Designing a minibinder against SoxY

The target is SoxY, a thiosulfate oxidation carrier protein from an unclassified Bradyrhizobium: MTRRQKLSAFLGALGMAVLGRSAVAHADQAAVNLLIGQFADGKTPVVGRVKLGLPPATEEGSAVEVSVSVDVPPGAYVTDVLVVADGNEKPAIVTFHFFPMSVVEATTRIRLAAGEQHVTAVARLNDRSCYAATEKVTVAKTGCV

The starting binder has 78 residues: MSEEDREALEALAAADEYQPARMKLKDGRYLAIVYASDNQYVGPDDPGHPPGIADTEEELERRIAEVRAEIEELRAAQ

The site centres on two target strands, I93 to H97 and E105 to R109, and the loop between them, which carries the hydrophobic F98, F99 and M101. The binder's first strand runs alongside, with its R22, K24 and nearby loop residue K26 pairing backbone to backbone with the target's T107, V103 and M101. The binder's M23, L31 and Y35 cover hydrophobic side chains. Every structure and outcome here is computed, with no binding measurement behind it.

Does the binder attach to the target better after R29L? No, it is predicted to attach less well. R29, on the binder's second strand, only grazes the target's M101. Leucine might seem a good neighbour for methionine, yet the variant cannot be placed reliably on the target. So slight a contact does not explain the loss.

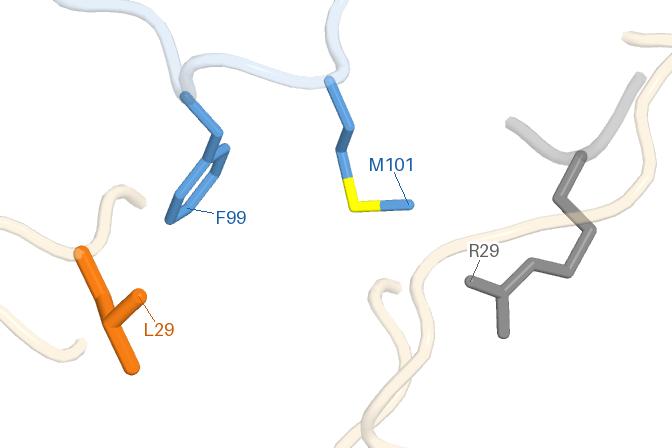
R29L near the target's F99 and M101, with the old side chain gray, the new one orange and target residues blue. These views use one predicted model apiece and draw its polar contacts as dashes; the text counts only contacts that most of the models share.

Does the D16E variant retain, exceed or fall short of the binding of the running best? It roughly retains it, by prediction. Neither acid keeps a hold on the target from this binder loop. The binder shifts and its L25 meets the target's F99, but with no clear gain the mutation is left behind.

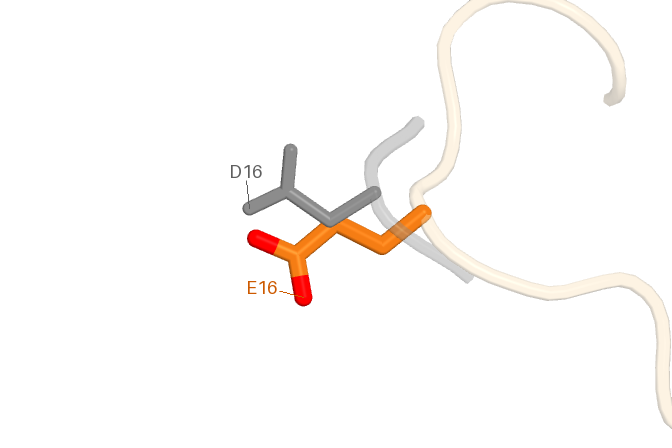
D16E, with no target residue close enough to draw.

What does R22N+D38E do to complex formation? Complex formation is predicted to be disfavoured. The binder's R22 pairs with the backbone of the target's T107, while its loop residue D38 just brushes the target's T95. With both changed, no dependable arrangement emerges, and this round cannot separate their effects.

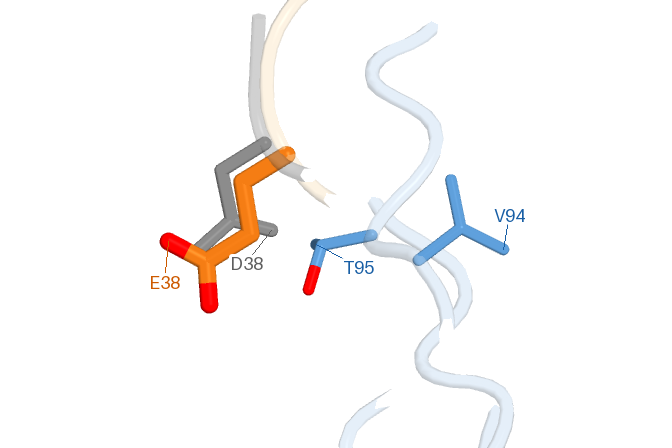
D38E beside the target's V94 and T95.

After R22N alone, does the binder attach better than before? No, its modelled attachment is weaker, and its placement is again uncertain, so R22N is harmful even without D38E. Asparagine could in principle make the same backbone bond to the target's T107, but it is a poorer strand former than arginine and may unsettle the pairing.

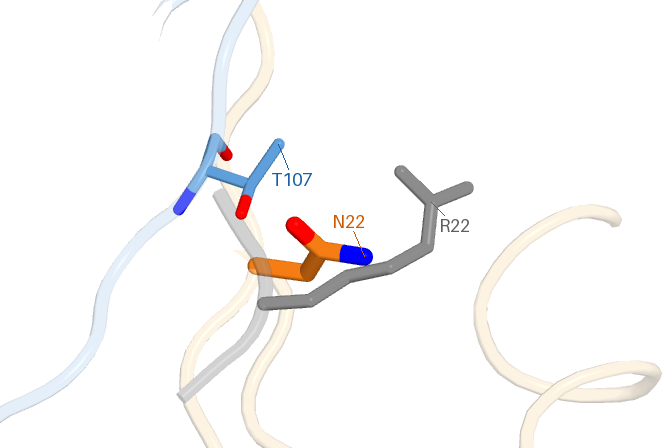
R22N opposite the target's T107.

How does Y35F compare with the running best? Predicted binding is about the same. On the binder's second strand, Y35 rests against the target's V94, F96 and T108 and hydrogen bonds to T108 and the R109 backbone. Phenylalanine lacks the hydroxyl and keeps only V94. As the binder shifts, its A21 leaves the target's F96, but its loop from Q40 to V42 gains contacts with the target's T95 and H97, perhaps compensating. Tyrosine stays.

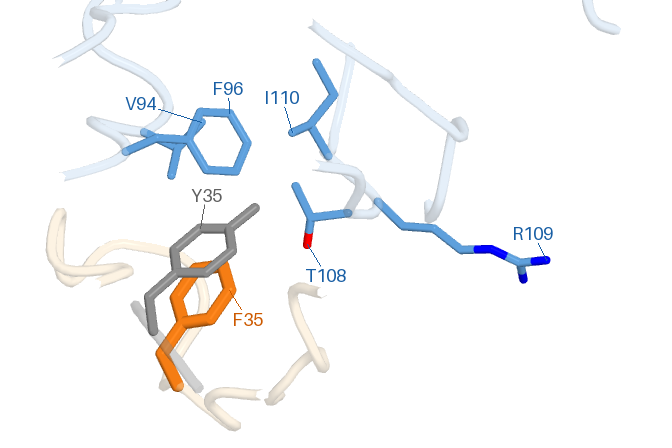
Y35F among the target's V94, F96, T108, R109 and I110.

What effect does K26E have on complex formation? It is predicted to be strongly disfavoured. Besides its backbone bond, the binder's K26 lies against the target's M101 and S102. With glutamate, the binder finds no convincing position. The shorter, negative side chain may suit this loop poorly, though no lost salt bridge accounts for the drop.

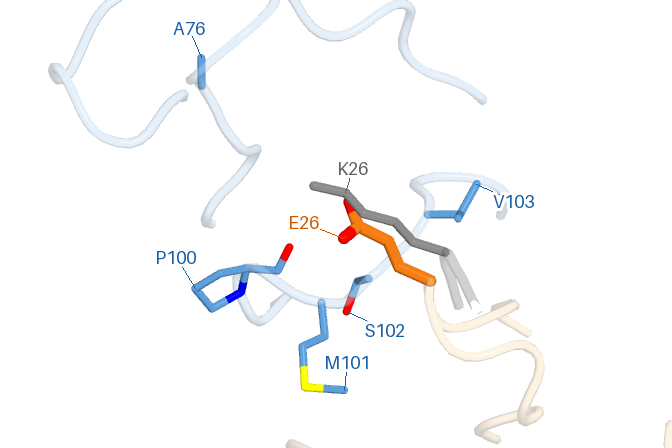
K26E with the target's A76, P100, M101, S102 and V103.

Does H49S make the binder attach better? Yes, it is predicted to attach better, and it becomes the running best. Position 49, on the binder's third strand, has no lasting target contact before or after, so the effect is presumably indirect. The binder resettles: its L25 meets the target's F99, its Q40 pairs with the target's T95 backbone, and its Y41 leans on the target's H97. Its A21 and Y35 both leave the target's F96.

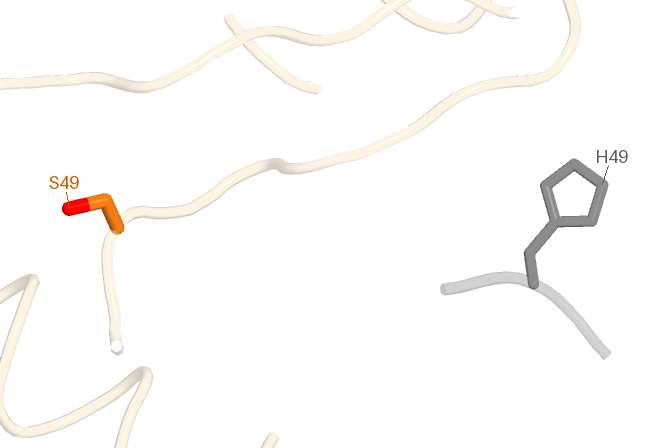
H49S, with no target residue near enough to show.

Does Q19I+L25M retain, exceed or fall short of that binding? It is computed to fall short. On the binder's first strand, Q19 rests on the target's R109, whereas the shorter, branched isoleucine only skims T108 and R109. Methionine at 25 keeps the target's F99 and adds M101, and the binder's L31 also reaches F99. The extra hydrophobic contact does not rescue the pair, though neither mutation can be blamed alone.

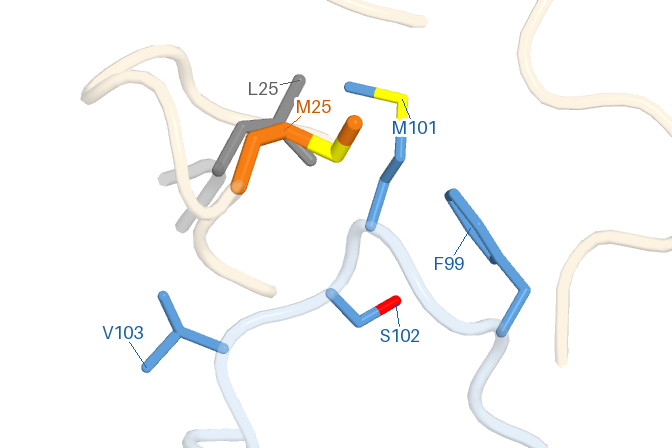
L25M beside the target's F99, M101, S102 and V103.

How does M23V+P44Y affect complex formation? The prediction is that it is disfavoured. The binder's long, flexible M23 spans the target's F96, F98 and A106, while valine reaches only F98. In the binder's loop, P44 sits against the target's H97 and F99, and tyrosine keeps only H97. Both positions lose packing, and either could be responsible.

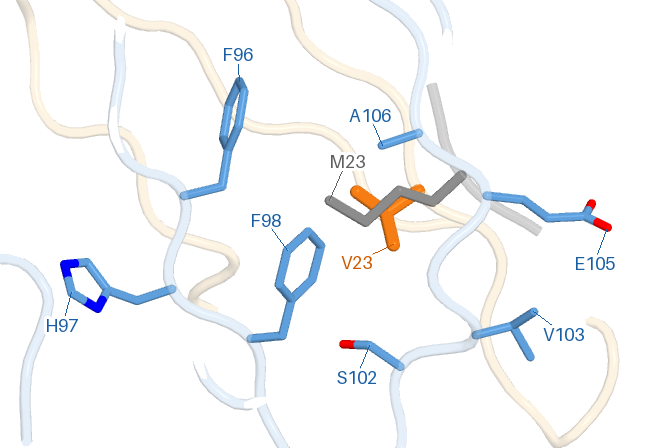
M23V amid target residues including F96, F98 and A106.

Is attachment any better after R22K+P44Y? No, it is expected to be poorer. Lysine preserves the backbone bond to the target's T107. Tyrosine this time keeps the target's F99 and loses H97, and in the shifted complex the binder's L25 comes off F99. Both P44Y variants fare worse, suggesting that the compact, rigid proline suits this loop, although the mutation is never tested alone.

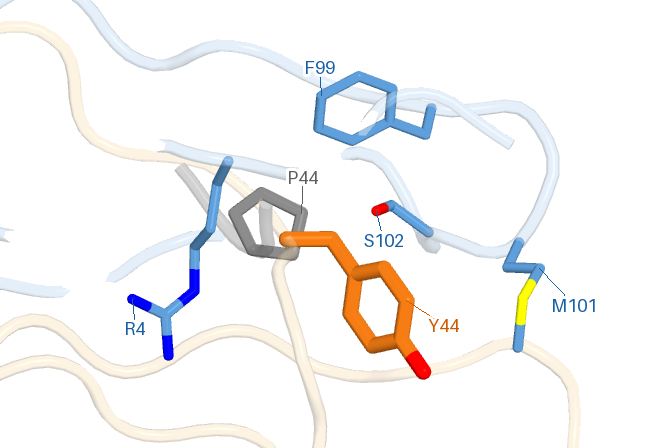
P44Y with the target's R4, F99, M101 and S102.

Where does K24H+P50L+G52L stand against the running best? It exceeds it in predicted binding, and all three mutations are carried forward. Histidine at 24, like lysine, pairs with the backbone of the target's V103 and lies against that residue. Binder positions 50 and 52 hold no steady contact either way. Replacing proline and glycine, both poor strand formers, may firm up the third strand, but the contacts do not reveal which change helps.

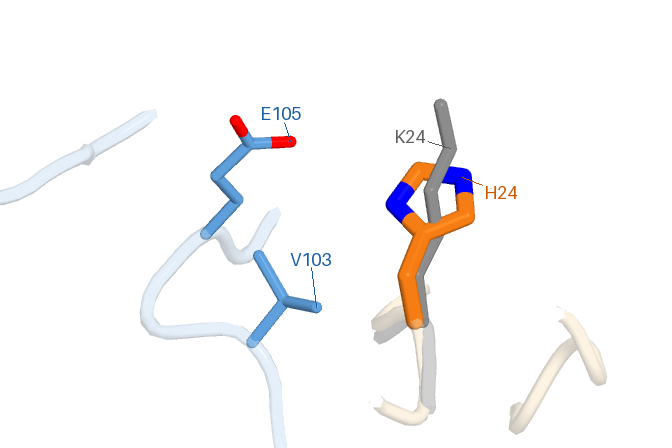
K24H next to the target's V103 and E105.

What happens to complex formation with K26Y+G43H? It is modelled as less favourable. Tyrosine keeps the lysine's contacts with the target's M101 and S102 and adds V103, but loses a hydrogen bond that K26 now makes to the target's P100 backbone. Histidine at loop position 43 presses on the target's H97, which glycine hardly reaches. Elsewhere, the binder's Y35 replaces its V42 against the target's V94, and a hydrogen bond to the target's A92 appears as one to T108 goes. The lost P100 bond is one possible cause among several.

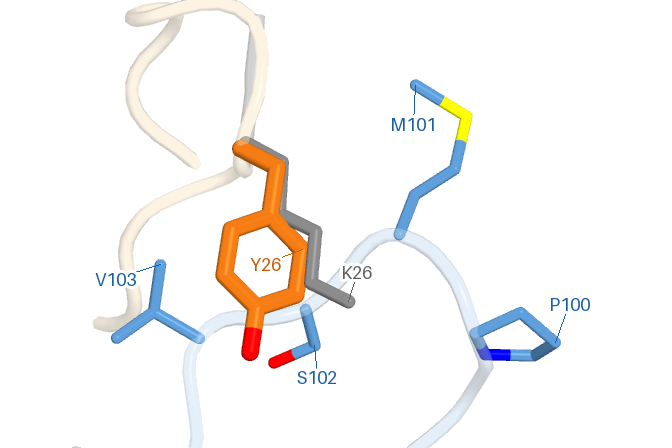
K26Y against the target's P100, M101, S102 and V103.

Does the binder attach better with V42D? No, it is predicted to attach far less well. The binder's V42 nestles against the target's V94 and F96 while pairing with the backbone at T95 and H97. Aspartate merely grazes the target's R3 and H97, and the binder's Q40 loses its own backbone bond to T95. The binder's A21 and Y35 take up contact with the vacated patch, to little avail. A charge probably cannot settle on this hydrophobic surface, and the loop's pairing goes with it.

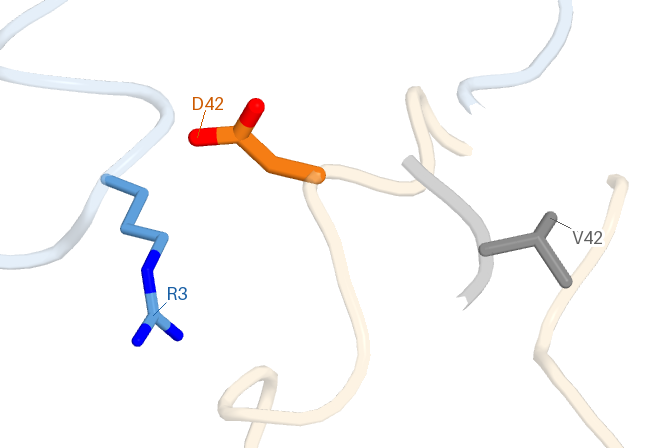
V42D near the target's R3.

Does Q19N+K26M+Y35F match, exceed or fall short of the running best? Its computed binding falls far short. Asparagine, shorter than the binder's Q19, scarcely reaches the target's R109. Methionine at 26 keeps the backbone pairing with the target's M101 and trades S102 for V103, but loses the bond to P100. Phenylalanine at 35 lies against the target's F96 and T108 without the hydrogen bond to T108. These losses may add up, although Y35F alone is about neutral in the starting design.

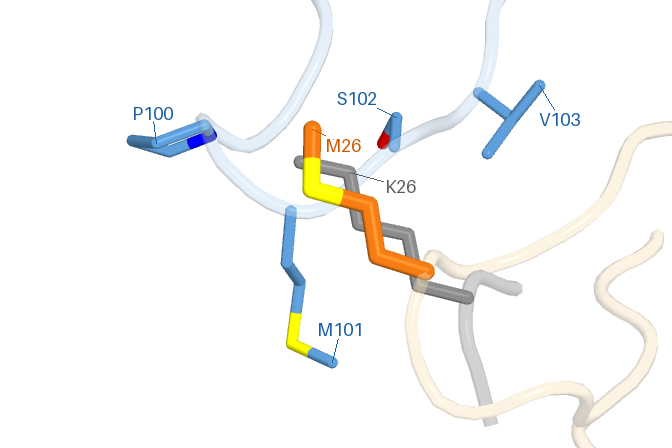
K26M alongside the target's P100, M101, S102 and V103.

What does Y41H+V42N mean for complex formation? It is predicted to be disfavoured. The binder's Y41 lies on the target's T95 and H97, whereas histidine finds no stable partner. Asparagine gives up valine's packing and backbone pairing, only brushing the target's A9 and F10 as the binder moves. Like V42D, this suggests that position 42 needs a hydrophobic side chain, though Y41H may share the blame.

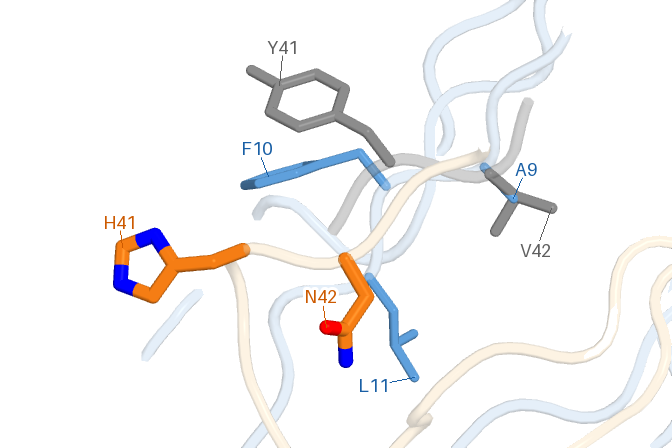
Y41H+V42N with the target's A9, F10 and L11.

After D38A+D46R, does the binder attach better than before? Yes, modelled attachment improves, and both loop mutations are kept. Neither new residue holds onto the target, and the hydrogen bond from the binder's D46 to the target's H97 disappears. Elsewhere, the binder's Y35 gains the target's V94, and its Q40 bonds to the target's A92 backbone and rests on I93. The binder's P20, M23 and Y41 lose the target's T108, F96 and T95, respectively. Removing negative charge may help the loop settle, but these mixed changes give no clear explanation.

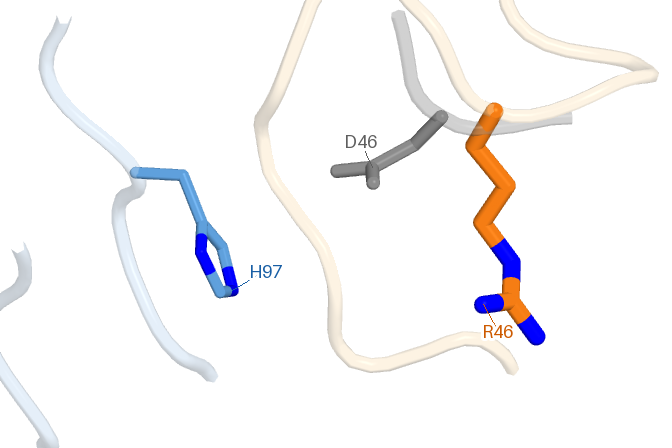
D46R near the target's H97.

The best design overall carries K24H+D38A+D46R+H49S+P50L+G52L and is predicted to bind far better than the start, with a confidently modelled interface: MSEEDREALEALAAADEYQPARMHLKDGRYLAIVYASANQYVGPDRPGSLPLIADTEEELERRIAEVRAEIEELRAAQ

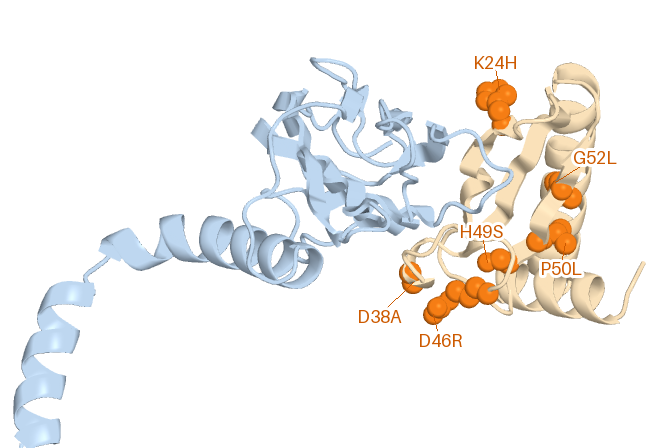
The final complex, with the target pale blue, the binder pale orange and the side chains that differ from the start as orange spheres.

What, then, does SoxY want from a binder? The predictions favour backbone pairing along both sides of the site: binder positions 22, 24 and 26 with the target's T107, V103 and M101, and binder positions 40 and 42 with the target's T95 and H97. They favour hydrophobic side chains around that pairing, with the binder's long M23 on the target's F98 and A106, its L25, L31 and P44 around the target's F99, and its V42 on the target's F96. The binder's aromatic Y41 covers the target's H97, and its Y35 offers a ring to the target's V94 and a hydrogen bond to T108. Long polar side chains suit the margins, where the binder's K26 meets the target's loop at P100, its Q19 lies on the target's R109, and its E17 forms a salt bridge with the target's R111.

The predictions argue most clearly against an acid at binder position 26 or 42, asparagine at 22 and leucine at 29. Less certainly, they disfavour shorter side chains at 19 and 23 and tyrosine at 44. They favour keeping the main contact residues while adjusting the strand and loop around them, since every improving round changes at least one residue with no steady target contact.